# Editing a minibinder against bacterial IMP dehydrogenase

The target is bacterial inosine-5'-monophosphate (IMP) dehydrogenase, an enzyme of guanine nucleotide synthesis. The sequence used here may be just one of its domains. The binding site is a mostly helical surface with adjoining loops, mixing hydrophobic and charged side chains.

Target sequence: MNVTIEELMVHQVMTATPHQTSEHVRSVLSEHSGSCIPIVDTDGEPVGIVSATDFLDDHPAGTPVSQFMTQKVYTVPQYADPSLAARIMRKHKIHHVVVTHEKKVVGIISSFDLLKLVEEHRFVMKNAPDTPKSRNK

Starting binder, a helical protein of 76 residues: SEEREREMREIRERLREVARRLGISEEEFEKIIKNIEEFVMGDVALFREILRIAESLLASGNRKAVEKLLNLFADD

The predicted pose of the binder on its target:
């Protein structure tokens, strides 16, 4: 059974909007231990991304994140094969890829998230009863 | 650093041994390891984690999971 990105991704991704301030976005990053925050428009579509490295430069507290965000956002569909995310990470030299469904941000996946799924044996056998043993194998 | 590069080479050789135990040809392994190295981008901790997972799964007899791990980095 093929595992999709949806099964790997962080489902409760923290996002921000372009008008939100550098201070707000910095606090969200520090509180959630995430390495990046997708910036979304009113339709929930990705328009940028911000990471901890963007705050190595000082920004006044009231600065909208749109003024310093990275506008190129690499995405993968949530039902895609995880190898697509790995290929994008290799090709573009990044460790996080934004996950979309119908153009909207639904999650984020990291290099370590890809590895965690394989280690946890996230195969779901169709005929197996719902037992802890079949999930731990 | 040179210590980091030495560790990367050691991890590569241990992954080669994992691939050999799975019956993966040397030719196929070279393609996979190139992609793994591009994926880790010199991050030793990430490379080490790949090795740890591969060796742990192989030791537990889970050959399919090791193959799946390596197939994340296979071309097409």
């Amino acid at each position: 059974m093929n595992v999709t990105i949806e099964e790997l991704m962080v489902h409760q991704v923290m996002t921000a909007t372009p008008h939100q301030t550098s201070e707000h976005v910095r606090s969200v990053l520090s509180e959630h231990s995430g390495s990046c925050i997708p910036i979304v428009d009113t339709d929930g579509e990705p328009v940028g991304i911000v990471s901890a490295t963007d705050f190595l430069d000082d920004h006044p507290a009231g600065t909208p994140v749109s003024q310093f965000m990275t506008q190129k956002v690499y995405t993968v569909p949530q039902y895609a094969d995880p190898s697509l995310a790995a290929r994008i990470m290799r090709k573009h030299k990044i460790h996080h890829v934004v996950v979309t469904h119908e153009k909207k941000v639904v999650g984020i996946i990291s290099s370590f998230d890809l590895l965690k799924l394989v280690e946890e044996h996230r195969f779901v056998m169709k005929n197996a009863p719902d037992t802890p043993k079949s999930r731990n194998k | 650093s040179e210590e980091r590069e030495r560790e990367m080479r050691e991890i590569r050789e241990r992954l080669r041994e994992v691939a050999r135990r799975l019956g993966i040809s040397e030719e196929e392994f070279e393609k996979i390891i190139k992609n793994i190295e591009e994926f880790v981008m010199g991050d030793v901790a990430l490379f080490r984690e790949i090795l740890r997972i591969a060796e742990s799964l192989l030791a537990s007899g889970n050959r399919k999971a090791v193959e799946k791990l390596l197939n994340l980095f296979a071309d097409d």

All structures and binding effects here are predicted by a model, so experiments could tell a different story. Each variant is made from the running best and compared with it, beginning with the starting binder.

## F39->Q + K68->H

What do glutamine at binder position 39 and histidine at 68 do?

Result: Computed binding goes down sharply, and both edits are dropped. F39, in binder helix 2, lies against target A86, M89, R90, S111 and L114, while K68 has no stable partner. The variant cannot be placed reliably. Polar glutamine probably suits this largely nonpolar patch poorly, though the pair does not isolate its effect.

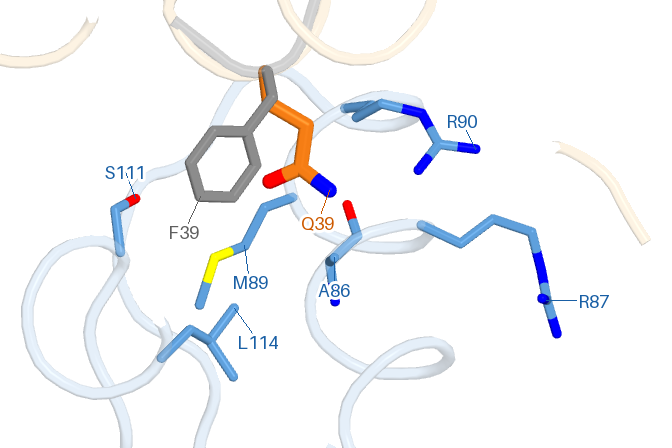
F39->Q overlaid on the earlier pose near target A86, M89, R90 and L114, with the old side chain gray, the new one orange and target residues blue. Only one of the repeated predictions is pictured each time, with dashes for its possible hydrogen bonds; the description keeps to bonds found in a majority of the models.

## L46->F + I53->E

How does helix 3 fare with a new ring and a new charge?

Result: The variant is less likely to bind, by the model, and is set aside. Binder L46 originally touches target S111 and F112, and binder I53 touches target L115 and E119. The new pose is uncertain, but phenylalanine may crowd its space, and glutamate may repel target E119.

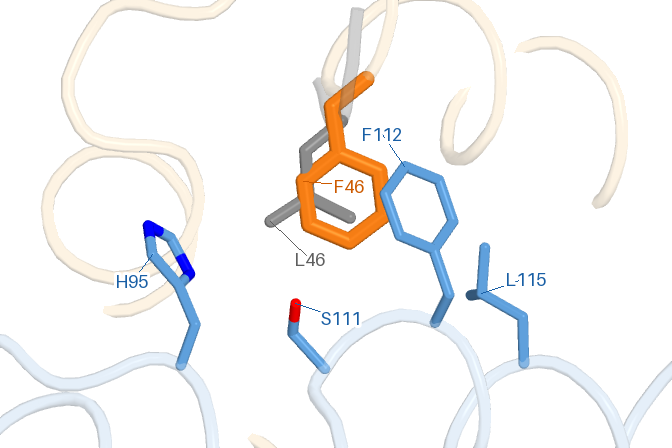
L46->F beside target H95, S111, F112 and L115.

## F39->P + V40->L

What follows from proline and leucine side by side in helix 2?

Result: The pair is expected to hurt greatly and is not kept. Binder V40 only grazes target H95, whereas F39 is deeply involved in the interface. No dependable pose emerges. Proline removes the ring and lacks the backbone NH that helices use for hydrogen bonding, so both packing and shape may suffer.

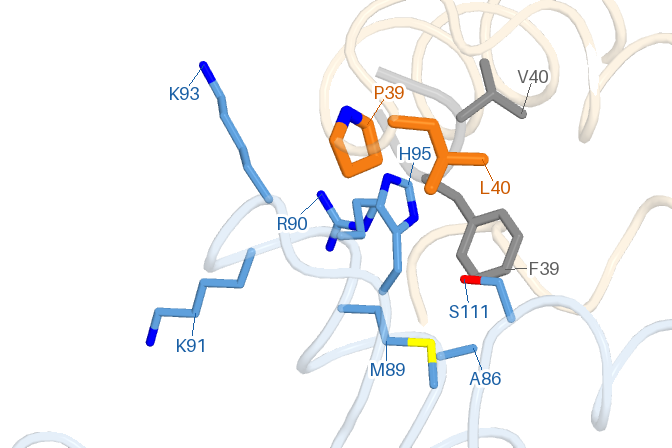
F39->P + V40->L near target A86, M89, R90 and H95.

## L46->N

What happens when binder L46 alone becomes asparagine?

Result: Computed binding goes down, so leucine stays. The model cannot settle on a placement. Asparagine is close to leucine in size but polar, which suggests that the contact with target S111 and F112 benefits from a hydrophobic side chain.

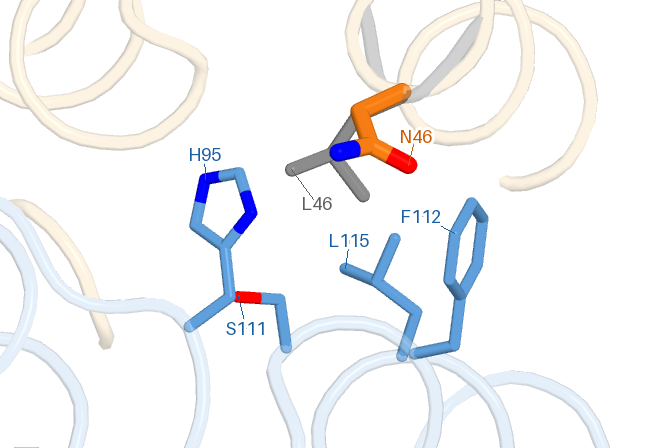
L46->N overlaid on the earlier pose near target S111, F112 and L115.

## E38->D + F39->S

How does shortening two neighbouring side chains affect the binder?

Result: These edits are expected to hurt, and neither is retained. Binder E38 rests against target R90, next to the patch that F39 covers. Aspartate keeps the charge with less reach, and serine offers little packing surface. Either could matter, and the new contacts are uncertain.

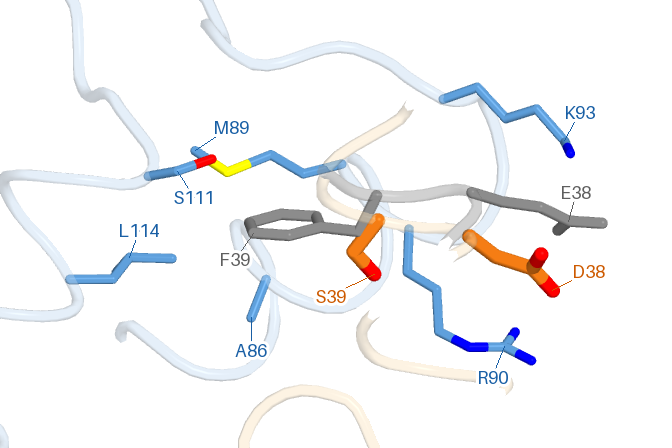
E38->D + F39->S near target A86, M89, R90 and K93.

## M41->E + L46->M

What comes of glutamate at 41 and methionine at 46?

Result: By the model, binding is less likely, and the running best stands. Binder M41 sits in a loop against target K93, I94 and H95. The variant has no clear pose. Glutamate may give up nonpolar packing there, while flexible methionine at 46 may fit target F112 less snugly than leucine.

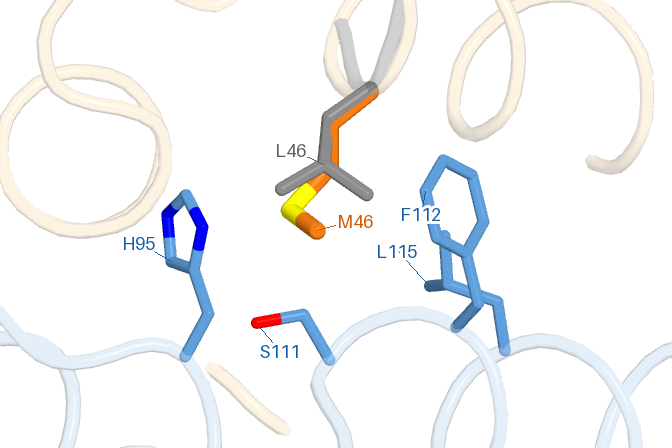
L46->M overlaid on the earlier pose near target H95, S111 and F112.

## E38->F + E49->V

What if two binder glutamates become hydrophobic?

Result: Computed binding falls steeply, and the pair is discarded. Binder E49 lies against target F112 and L115, close to the like charge of target E119. Valine would remove that repulsion, but it is shorter and less suited to helices. Phenylalanine at 38 removes a negative charge beside target R90. Without a trustworthy pose, the cause remains open.

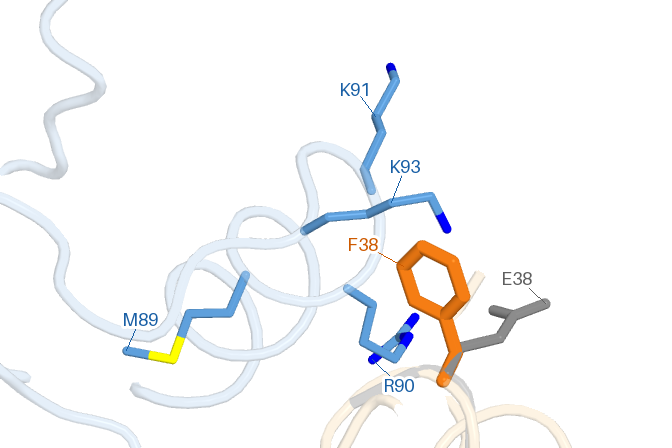
E38->F overlaid on the earlier pose near target M89, R90, K91 and K93.

## M41->E + L72->M

How does glutamate at 41 fare alongside methionine at 72?

Result: The model rates this variant less likely to bind, so it is left behind. L72, in binder helix 4, originally meets target P82 and S83. The edits may disturb two separate packing spots, although the variant's placement is too doubtful to show this.

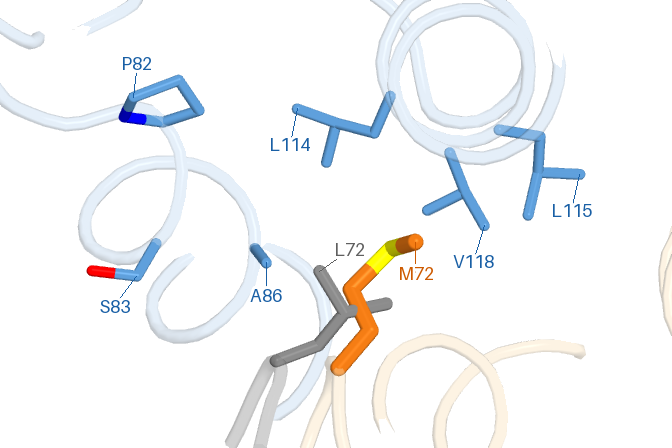
L72->M near target P82, S83, A86 and L114.

## K68->L

What does replacing lysine with leucine in helix 4 do?

Result: Computed binding goes up, and this variant becomes the running best. Binder K68 has no lasting contact, whereas L68 reaches target M1 and M125. Trading a flexible, charged side chain for a compact hydrophobic one probably extends the nonpolar interface.

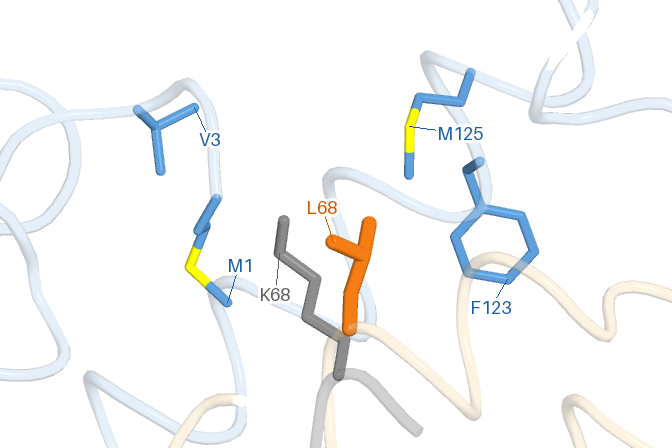
K68->L near target M1, V3, F123 and M125.

## M41->E + A45->E

What is the effect of glutamates at binder positions 41 and 45?

Result: They are expected to hurt and are not carried forward. E41 still touches target K93 but loses methionine's contacts with target I94 and H95. Position 45 only brushes target F112, before and after. Lost loop packing is a plausible cause that fits all three variants containing M41->E, though none tests it alone.

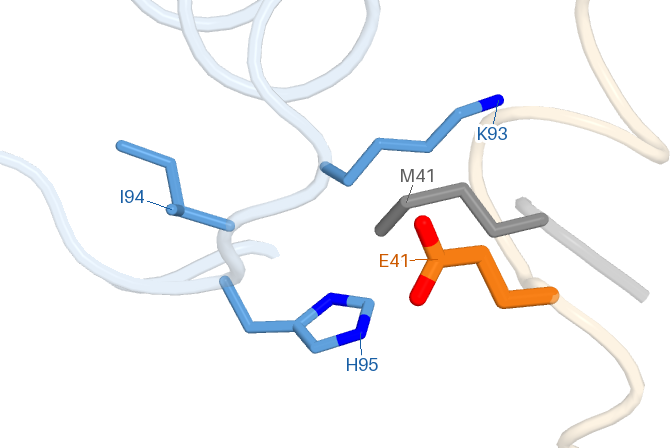
M41->E beside target K93, I94 and H95.

## L72->M + D76->Q

How do these two edits near the binder's C-terminus play out?

Result: Binding becomes far less likely, by the model, and the running best is unchanged. There, binder L72 touches target P82 and L114, but M72 retains only L114. Binder D76's salt bridge with target R90 gives way to a hydrogen bond from Q76 to target S83. The new bond apparently fails to offset the losses.

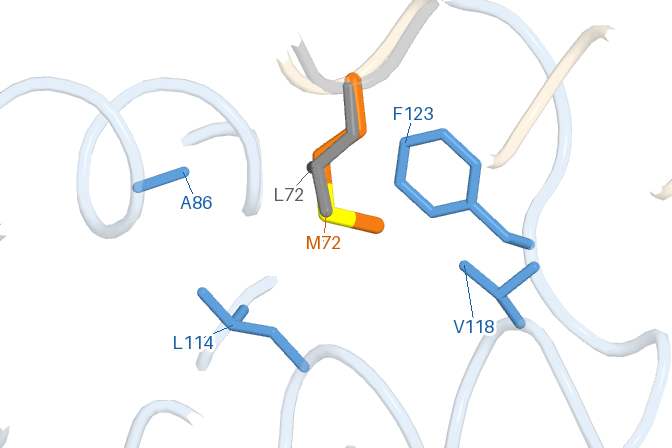
L72->M near target A86, L114 and V118, with the old binder overlaid on the new pose.

## F39->E + K64->Q

What happens with glutamate at 39 and glutamine at 64?

Result: A large drop in computed binding rules out the pair. Binder K64 has no consistent target contact, and the variant finds no convincing pose. Replacing the F39 ring with a charge beside target M89 and L114 is the likelier problem, since burying a charge costs favorable interactions with water.

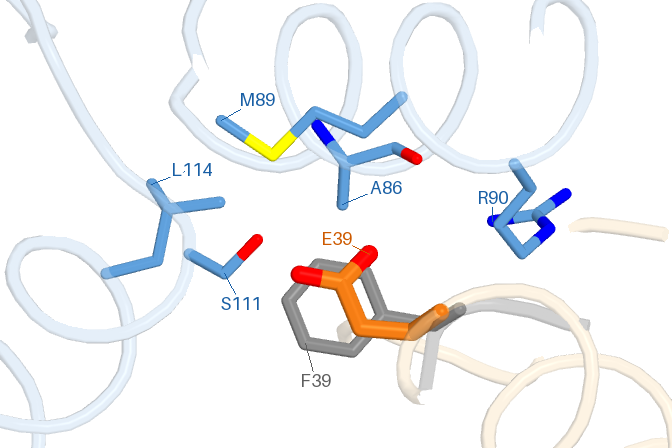
F39->E overlaid on the earlier pose near target A86, M89, R90 and L114.

## N35->E + L46->G

How does the binder respond to glutamate at 35 and glycine at 46?

Result: The edits are expected to hurt badly, and both are dropped. Binder N35 touches target R90, so glutamate could in principle form a salt bridge, but no reliable pose supports one. Glycine removes the side chain that meets target S111 and F112 and may also loosen helix 3.

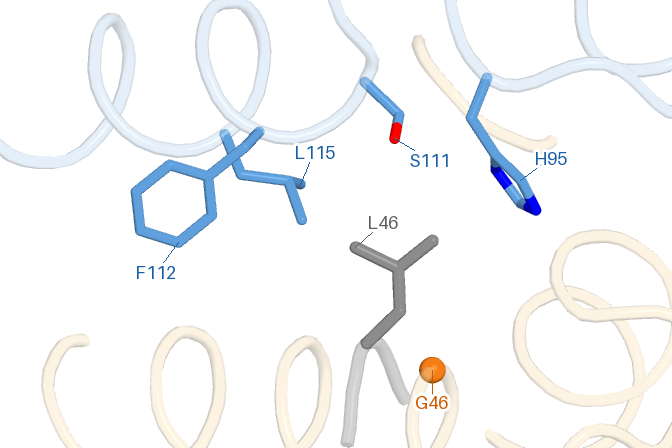
L46->G near target H95, S111, F112 and L115.

## L57->H + D75->G

What do histidine in helix 3 and glycine in the tail change?

Result: The variant is more likely to bind, by the model, and becomes the running best. Binder L57 leans on target R122, whereas H57 hydrogen-bonds to the backbone of target V118 and touches target E120. Binder D75's backbone hydrogen bond to target R90 fades to a glancing contact with glycine.

The pose also shifts. Binder L68 gains target L117, while target E119 loses its salt bridge with binder R52, its packing with I53 and its closeness to the like-charged E49. The new hydrogen bond and reduced repulsion may both contribute, but neither edit can be credited alone.

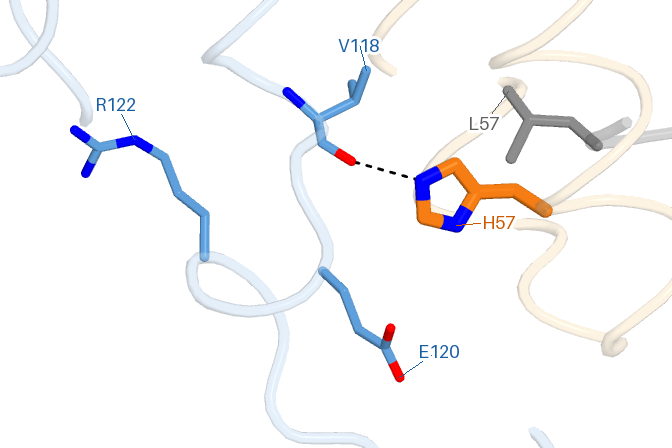
L57->H near target V118, E120 and R122.

## I53->L + D76->S

What follows from leucine at 53 and serine at the last position?

Result: The pair is expected to help, and both edits join the running best. Position 53 still touches target L115 and V118, and position 76 keeps its backbone hydrogen bond to target R90, so these contacts do not explain the gain. Elsewhere, binder R52 gains a salt bridge with target E120 and binder H57 meets target F123, while binder E38 loses its salt bridge with target R90. A subtle adjustment in fit may be responsible.

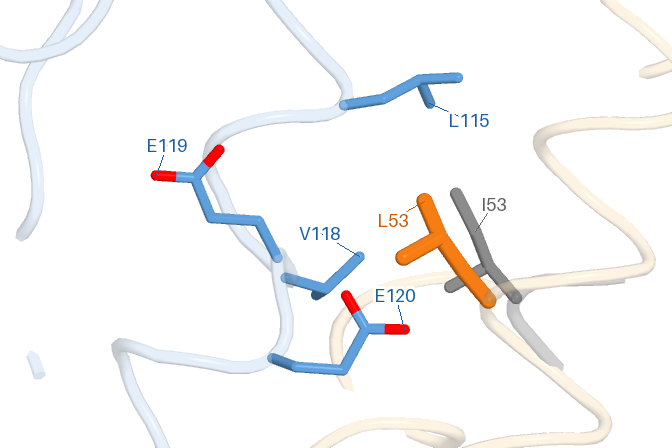
I53->L near target L115, V118, E119 and E120.

## L68->W

What does tryptophan do at binder position 68?

Result: Computed binding goes down sharply, so leucine is retained. L68 now lies against target L117 and V118, whereas W68 touches target M1 and L117 but loses V118. Binder R52, H57 and L72 also lose target E120, F123 and A86, respectively. Salt bridges return from binder E38 to target R90 and from binder R52 to target E119, but binder E49 again approaches that same glutamate. The bulky ring probably disturbs the wider fit.

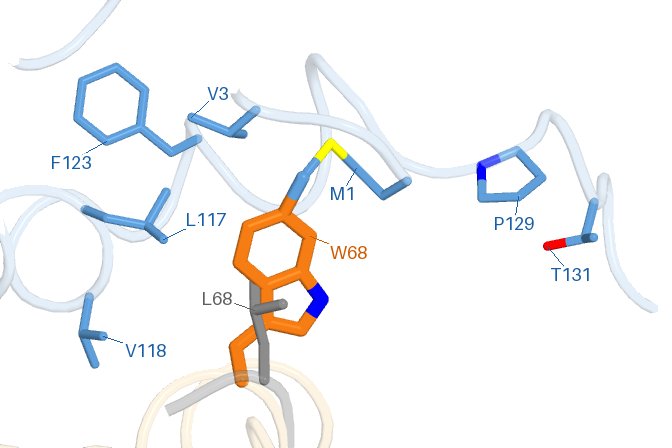
L68->W near target M1, L117, V118 and F123.

## L69->P

How does proline fare at binder position 69?

Result: By the model, this variant is much less likely to bind, and it is not kept. L69 contacts target V118, and the variant's position on the target is unresolved. Proline probably distorts helix 4 as well as removing that contact.

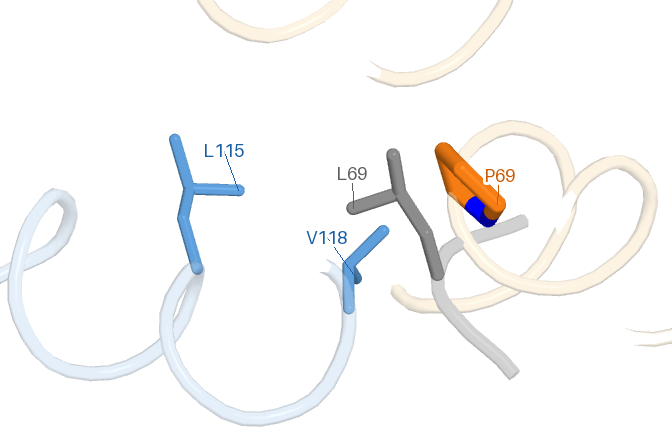
L69->P near target L115 and V118.

## The final design

The overall best carries I53->L + L57->H + K68->L + D75->G + D76->S. By the model, it is far more likely to bind than the starting binder, and its interface is predicted with confidence.

Final sequence: SEEREREMREIRERLREVARRLGISEEEFEKIIKNIEEFVMGDVALFREILRLAESHLASGNRKAVELLLNLFAGS

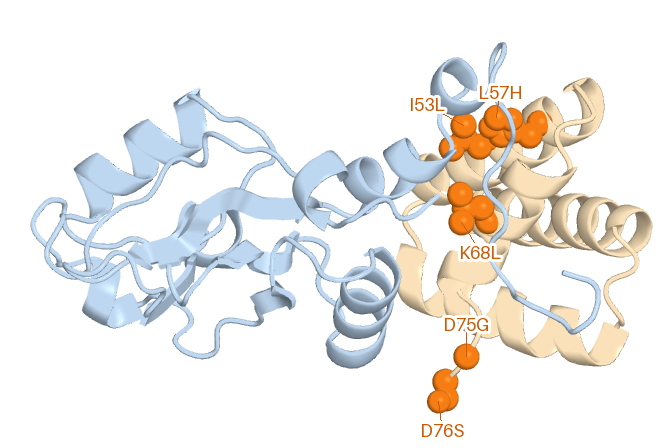
The whole final complex, with the target pale blue, the binder pale orange and side chains that differ from the start as orange spheres.

## What this target wants from a binder

The predictions favor a hydrophobic face with well-matched side chains. Binder F39 supplies an aromatic ring against target A86, M89 and L114, M41 covers the target loop from K93 to H95, and L46 meets target S111 and F112. Binder I50, L53, L68 and L69 together cover target L115, L117 and V118, while L72 reaches target P82, S83 and A86. Single edits support leucine at 46, 68 and 69. The evidence for F39, M41, L53 and L72 comes from paired edits, and I50 is untested.

Around this face, the favored design has polar partners. Binder H57 hydrogen-bonds to the target V118 backbone, and binder R52 pairs with target E120. Binder N35 hydrogen-bonds to target R90, which also makes backbone hydrogen bonds with the small tail residues G75 and S76.

The predictions argue against polar or charged replacements at the hydrophobic positions, proline in the contacting helices and glycine at 46. They also give no general reward for bulk: at 68, leucine is favored over both lysine and the larger tryptophan.